Side-chain replacements in a nanobody against a staphylococcal small heat shock protein

The site on this putative small heat shock protein from Staphylococcus posed a mixed chemical problem: its strands carried aliphatic and aromatic side chains, while the adjoining loops carried both acidic and basic ones. The binder, a nanobody, had to accommodate both kinds of surface. Every structure and outcome described here was computed rather than measured.

Target sequence: MIQNTSNLPQDLLEGLLSDHHEFKVNVYQSDNQYTVEAELPGYQKEHISINYEDKTLTITAKHSDAQQDDMTYLIKERSTDEQSRQFIFKNIDTNAIKATMDDGILSVILPIKQTKTQISID

Starting nanobody: QVQLQESGGGLVQAGGSLRLSCAVSGITVDDALMYWYRQAPGKQRELVAIIMPSGKTKYADSAKGRFTISRDNTKNTVYLQMDNLKPEDTAVYYCNAMGFVYSYWGQGTQVTVSS

Backbone model:
Amino acid sequence: MIQNTSNLPQDLLEGLLSDHHEFKVNVYQSDNQYTVEAELPGYQKEHISINYEDKTLTITAKHSDAQQDDMTYLIKERSTDEQSRQFIFKNIDTNAIKATMDDGILSVILPIKQTKTQISID
Amino acid sequence: QVQLQESGGGLVQAGGSLRLSCAVSGITVDDALMYWYRQAPGKQRELVAIIMPSGKTKYADSAKGRFTISRDNTKNTVYLQMDNLKPEDTAVYYCNAMGFVYSYWGQGTQVTVSS
Repeated sequence: MIQNTSNLPQDLLEGLLSDHHEFKVNVYQSDNQYTVEAELPGYQKEHISINYEDKTLTITAKHSDAQQDDMTYLIKERSTDEQSRQFIFKNIDTNAIKATMDDGILSVILPIKQTKTQISID
Repeated sequence: QVQLQESGGGLVQAGGSLRLSCAVSGITVDDALMYWYRQAPGKQRELVAIIMPSGKTKYADSAKGRFTISRDNTKNTVYLQMDNLKPEDTAVYYCNAMGFVYSYWGQGTQVTVSS
């Protein structure tokens, strides 16, 4: 019999599956913007791609293997694979998206589009 | 209320094909990130494929060239076409819908590939 209902609470199910996410994030809203904070220690900016298209923010990071020559991992707990995460954000002013990286944290700021017209009296 | 129902799993010989379906109600499949994941016994659940609202897709390395994610917006259904199946593809396959503040999972469908 194929199960046709989910009995797991959404928070519990997300917790069970978050072990497969390579980089951790915080996502929050403040004032007129959303912020995604991604833990990407050791990643160079040139190997991080940030794309927003059709409601979807995609963050992709590839770890540089500049140290691949002549080494053997004795313990390897950090992924060296390409890591990618996607997030849905609606109503974003795409021309104003900014990203900064500091202390191994990538911050992507997504300003919410504001439609406000000031009417002048002649 | 959101429901995701997978179907199309079963037993298949190596080299064979299966098409999984994920019938969705309560949300529209072109307004969410739609995922297929799989979990083999004793292993962690792993991503297989994504189809985004734009229709763009991404695949795990293990699935590239053999699996195709697609959707039919009129039936509100997401598919995973699996070709050239291998015993290591044996797993429970799960459909997941993820939006801004929600994430919903199906109950999974078993795929067993015999050598």

Numbering ran sequentially along each chain, not by an antibody scheme. Each trial was made on, and compared with, the best design so far, called the parent. Residues belong to the binder unless assigned to the target.

Trial 1. After Met52Asn, Met98Glu and Gly99Leu, the binder was predicted to hold the target far more loosely than the parent did. Met52 in CDR2 had rested against target Gln86, and CDR3 residues 98 and 99 had grazed target Ile88. The variant had no reliable pose. A carboxylate near isoleucine may have been costly, but the three effects were inseparable.

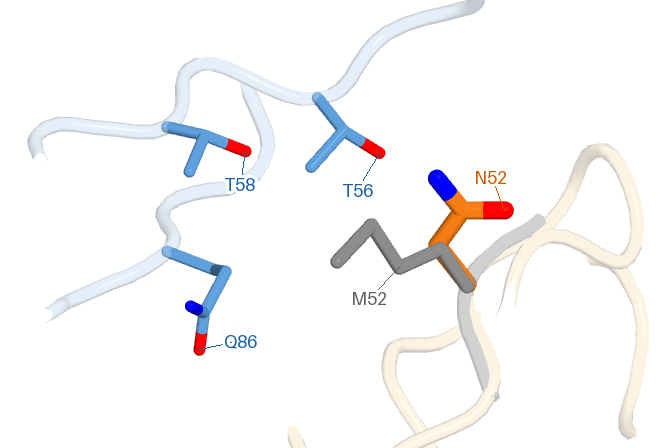
Met52Asn overlaid on the parent's pose near target Thr56, Thr58 and Gln86, with the old side chain gray, the new one orange and target residues blue. Throughout, dashed lines are the polar contacts of just the one model drawn; the description keeps to bonds found in a majority of the models.

Trial 2. Our model suggested that Ser103Ala left recognition essentially unaffected. Neither side chain at this CDR3 position made steady contact, so the hydroxyl appeared dispensable. The pose shifted, bringing Tyr37 and Trp105 against target Leu16, but the parent was retained.

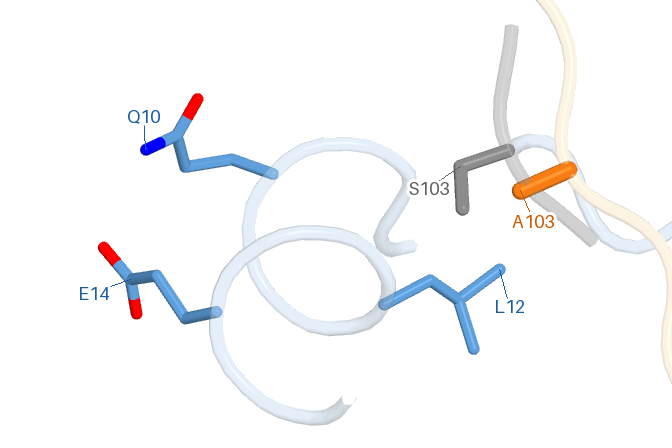
Ser103Ala with target Gln10, Leu12 and Glu14.

Trial 3. The Leu33Asp variant seemed, by prediction, to bind far less strongly than the parent. Leu33 in CDR1 had lain across target Gln86, Phe87 and Ile88, whereas aspartate yielded no dependable pose. A short, charged side chain probably lost water there without covering the largely nonpolar surface.

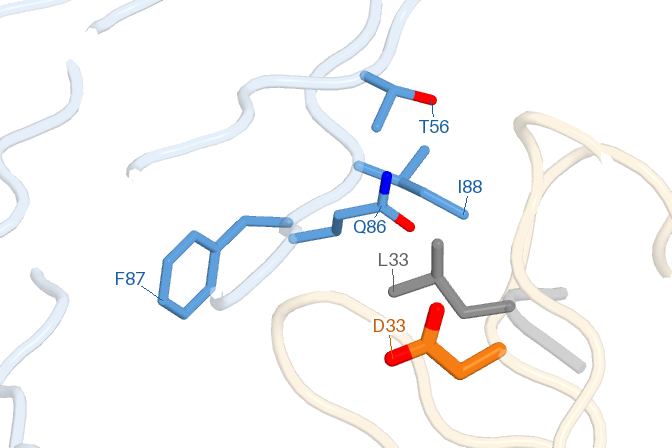
Leu33Asp with target Thr56, Gln86, Phe87 and Ile88.

Trial 4. With Gly99Leu and Ser103Ala, recognition was expected to continue roughly unaltered. Leu99 lost glycine's faint contact with target Ile88, and Ala103 brushed target Gln3. In the shifted pose, new contacts, including hydrogen bonds to target Asp54 and Ile88, apparently offset losses at target Lys55 and Gln86. The parent stayed, and the tolerance of Leu99 suggested that the other replacements had caused the loss in trial 1.

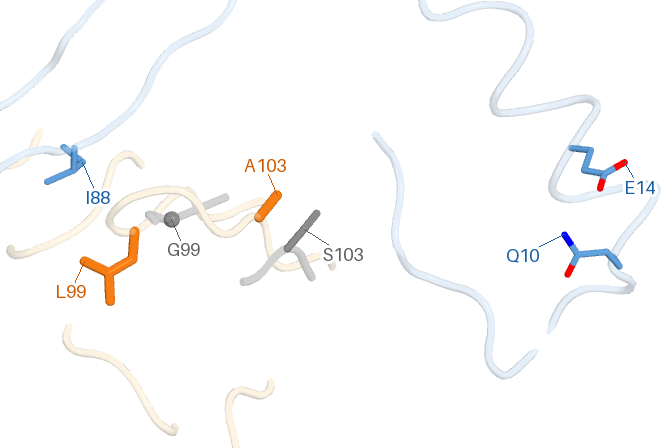
Ser103Ala and Gly99Leu with target Gln10, Glu14 and Ile88.

Trial 5. Versus the parent, the Met52Lys/Ser103Arg variant was predicted to be the stronger binder, and it became the new parent. Residue 52 left target Gln86 and just reached target Asp54, while Arg103 had no steady partner. As the pose moved, Leu33 left target Phe87, Pro53 and Ser54 gained contacts with target Asp54, and Phe100 formed a backbone-to-backbone hydrogen bond with target Ile88. Lysine may have suited the nearby acid, although neither replacement was tested alone.

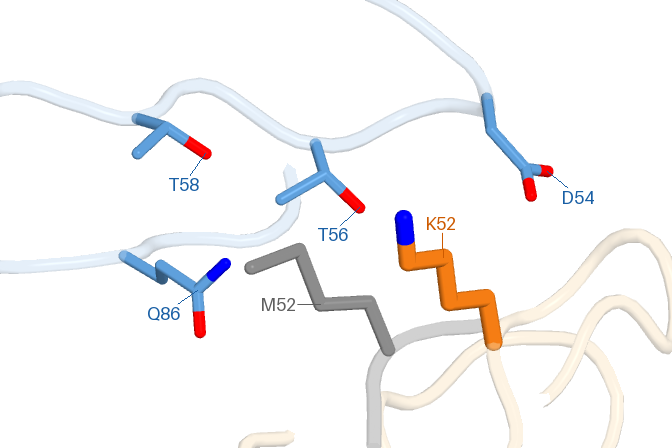
Met52Lys with target Asp54, Thr56, Thr58 and Gln86.

Trial 6. After Phe100Ile, the modelled hold on the target was much looser than the parent's. Phe100 in CDR3 had combined its backbone bond with packing against target Tyr34 and Phe89. Isoleucine gave no credible pose, suggesting that this aromatic patch needed a flat ring as well as hydrophobicity.

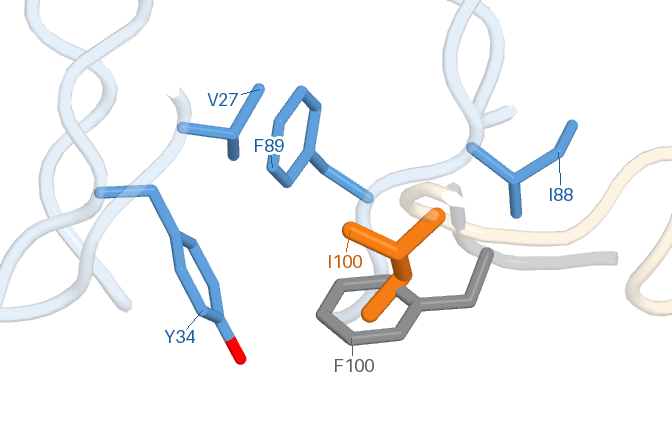
Phe100Ile with target Val27, Tyr34, Ile88 and Phe89.

Trial 7. Our model suggested that Asp31Val, Ala32Leu and Pro53Val together severely hindered recognition. Asp31 in CDR1 had formed salt bridges with target Lys55 and Lys90, Ala32 had skimmed target Ile88, and Pro53 had rested on target Asp54. The variant could not be placed reliably. Removal of the carboxylate was a plausible cause, though not an isolated one.

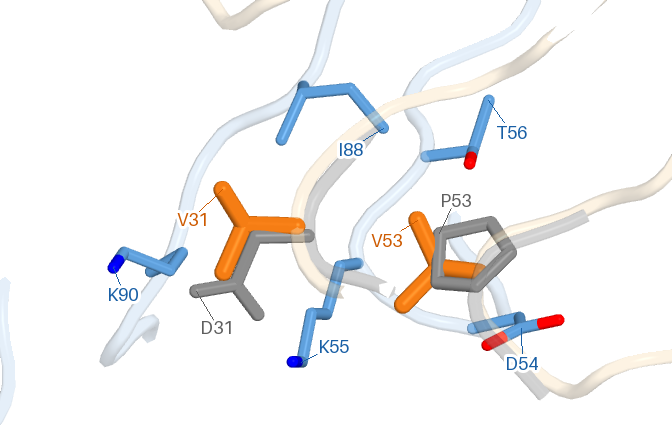
Asp31Val and Pro53Val overlaid on the parent's pose, with target Asp54, Lys55, Thr56, Ile88 and Lys90.

Trial 8. The Asp31Arg variant appeared in the calculations to bind far less strongly than the parent, and had no trustworthy pose. This single replacement put a long cation where an anion had paired with target Lys55 and Lys90, probably exchanging attraction for repulsion.

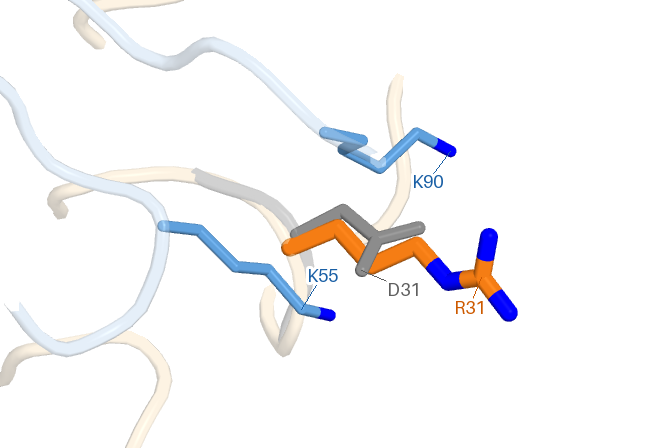
Asp31Arg overlaid on the parent's pose, with target Lys55 and Lys90.

Trial 9. With Asp31Asn and Leu33Ile, recognition was expected to deteriorate sharply. No convincing pose emerged, although both replacements were conservative. Asparagine lacked the charge for the lysine salt bridges, and isoleucine, branching nearer the backbone, may have fitted target Gln86 and Ile88 less well than leucine. Either could have been responsible.

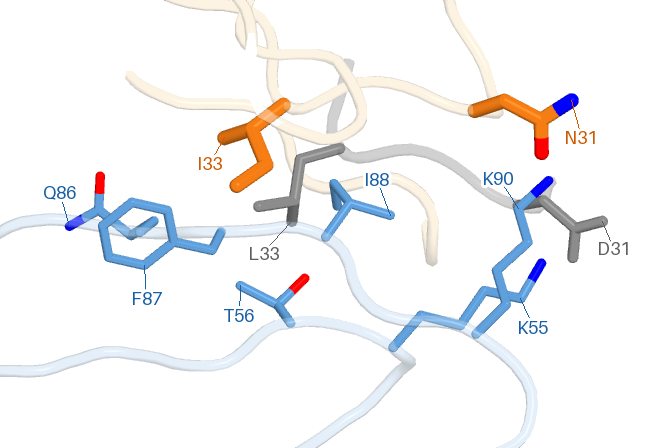
Leu33Ile and Asp31Asn with target Lys55, Thr56, Gln86, Phe87, Ile88 and Lys90.

Trial 10. Versus the parent, the Tyr35His/Ser54His variant was predicted to be the weaker binder. In a shifted pose, His54 in CDR2 preserved serine's hydrogen bonds to target Asp54 and added packing. The shorter His35 in CDR1, however, scarcely reached target Gln86, to which tyrosine had hydrogen-bonded. That lost bond was the likelier explanation.

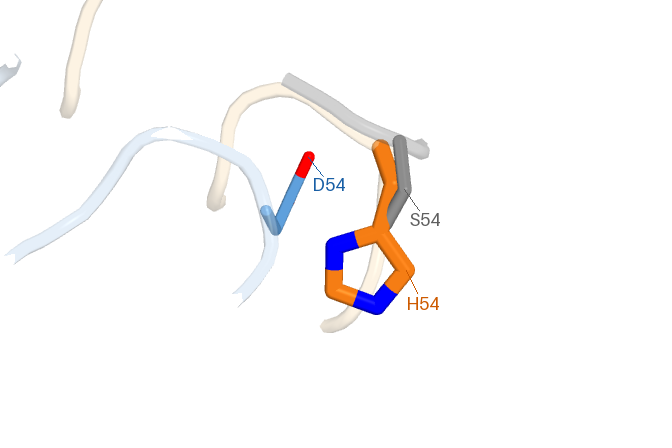
Ser54His with target Asp54.

Trial 11. After Leu33Glu and Phe100Tyr, the computed hold was far looser than the parent's, with no reliable pose. Glutamate brought charge to leucine's site beside target Ile88, as aspartate had in trial 3. That might have sufficed, leaving open whether the contact with target Tyr34 and Phe89 could accept a hydroxyl.

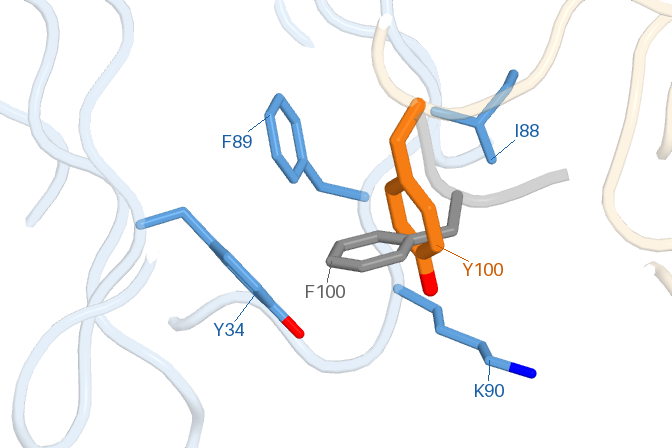
Phe100Tyr with target Tyr34, Ile88, Phe89 and Lys90.

Trial 12. Our model suggested that Leu33Met with Phe100Thr greatly hindered recognition, and it found no dependable pose. Methionine kept position 33 nonpolar, but small, polar threonine was unlikely to cover target Tyr34 and Phe89 as the ring had. This agreed with trial 6, although methionine's share remained unknown.

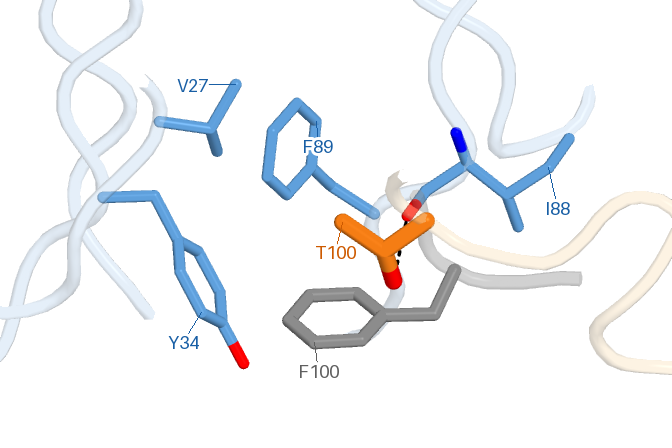
Phe100Thr with target Val27, Tyr34, Ile88 and Phe89.

Trial 13. The Met98Ile variant seemed, by prediction, to bind more strongly than the parent, and replaced it. Met98 had come to lie against target Phe87, whereas Ile98 met target Gln86 in an adjusted pose. The compact, branched side chain may have seated CDR3 better on this strand, though the contacts alone did not explain the gain.

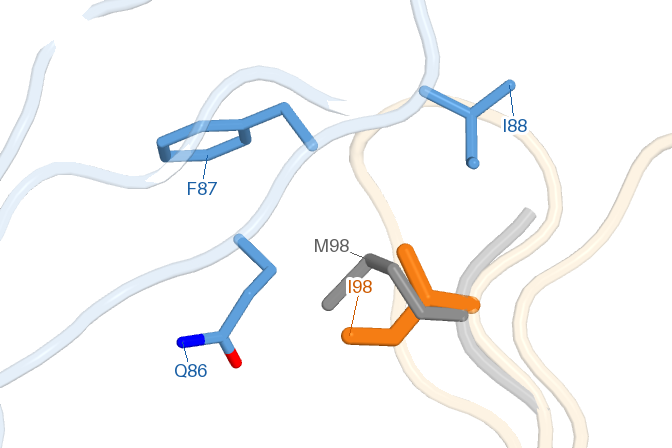
Met98Ile, with the old binder overlaid on the new pose, near target Gln86, Phe87 and Ile88.

Trial 14. With Ala32Met, Ile50His and Arg103Leu, recognition was expected to deteriorate greatly. The original residues had made only glancing contacts: Ala32 with target Ile88, Ile50 with target Glu14 and Gly15, and Arg103 with target Gln86. Such contacts did not account for the absence of a credible pose. Crowding at position 32, also enlarged in trial 7, was one possibility.

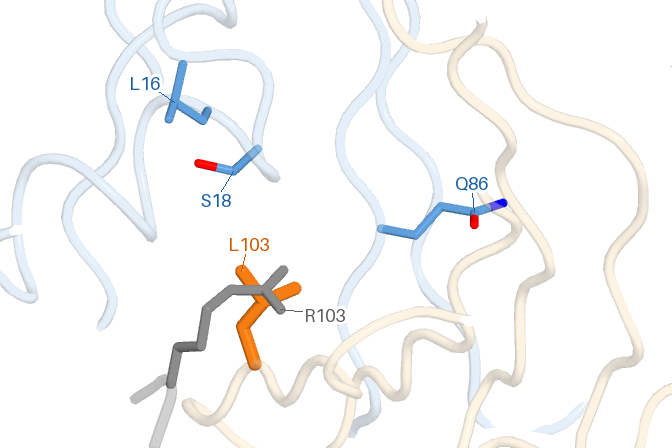
Arg103Leu with target Leu16, Ser18 and Gln86.

Trial 15. Versus the parent, the Val29Ile/Pro53Leu/Gly99Phe variant was predicted to be the stronger binder, and it was carried forward. Pro53 had contacted target Asp54, while Leu53 reached target Lys55 and Ile88. Phe99 only brushed target Ile88, and residue 29 still had no steady contact. The shifted pose cost Asp31 its bridge to target Lys55 and Leu33 its contact with target Thr56. Leucine's nonpolar packing plausibly outweighed these losses, but was not isolated.

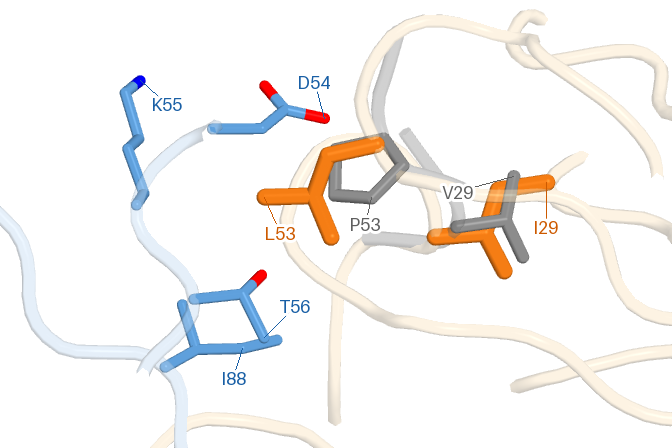
Pro53Leu and Val29Ile, with the old binder overlaid on the new pose, near target Asp54, Lys55, Thr56 and Ile88.

Trial 16. After Tyr35Lys, Leu53Asn and Val101Phe, the binder was predicted to hold the target much more loosely than the parent did. Lys35 kept the hydrogen bond to target Gln86, but Asn53 left target Ile88 and only skimmed target Asp54 and Lys55. Val101 in CDR3 had fitted against target Val27, Phe87 and Phe89, of which Phe101 retained only Val27. The pose moved, and Ser54 lost its backbone hydrogen bond to target Asp54. New contacts with target Leu17 and Glu53 apparently could not compensate for the reduced nonpolar packing.

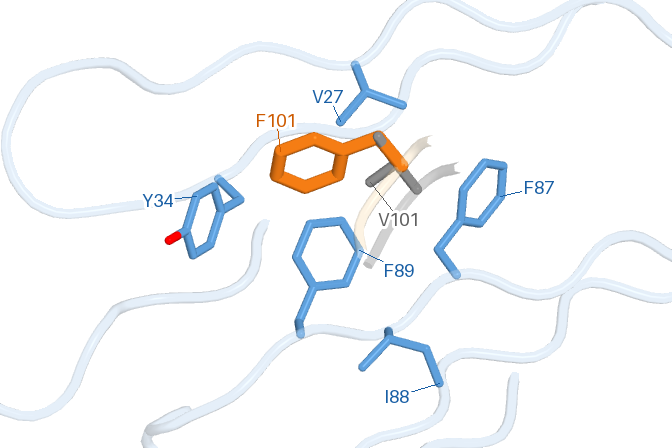
Val101Phe with target Val27, Tyr34, Phe87, Ile88 and Phe89.

The best design was that of trial 15, carrying Val29Ile, Met52Lys, Pro53Leu, Met98Ile, Gly99Phe and Ser103Arg. It was predicted to bind far better than the starting nanobody, with moderate confidence in the modelled interface.

Final nanobody: QVQLQESGGGLVQAGGSLRLSCAVSGITIDDALMYWYRQAPGKQRELVAIIKLSGKTKYADSAKGRFTISRDNTKNTVYLQMDNLKPEDTAVYYCNAIFFVYRYWGQGTQVTVSS

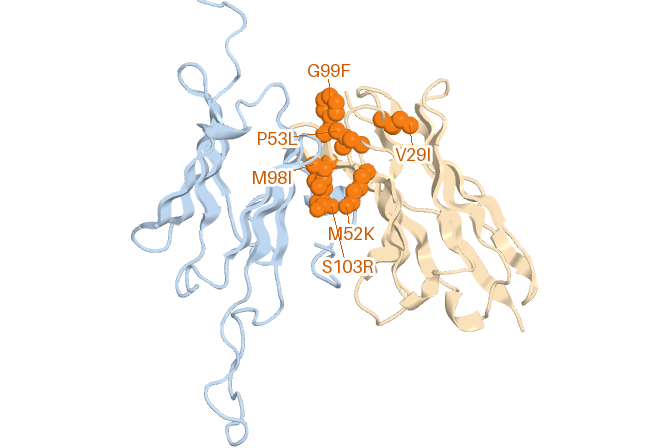
The final complex, with the target pale blue, the binder pale orange and side chains differing from the start as orange spheres.

Overall, the predictions favored close nonpolar coverage of the target strand from Gln86 to Phe89. Leu33, Leu53 and Ile98 gathered around target Ile88, while Phe100 hydrogen-bonded to its backbone and laid a ring against target Tyr34 and Phe89. The compact Val101 fitted target Val27, Phe87 and Phe89. Polar anchors completed the interface: an acid at position 31 for target Lys90, Tyr35 for target Gln86, and Ser54 for target Asp54.

The clearest things to avoid, each tested singly, were a positive charge at position 31, an acid at 33 and loss of the ring at 100. Combined replacements argued more tentatively against a neutral residue at 31, polar or charged ones at 53 and 98, and added bulk at 32 and 101.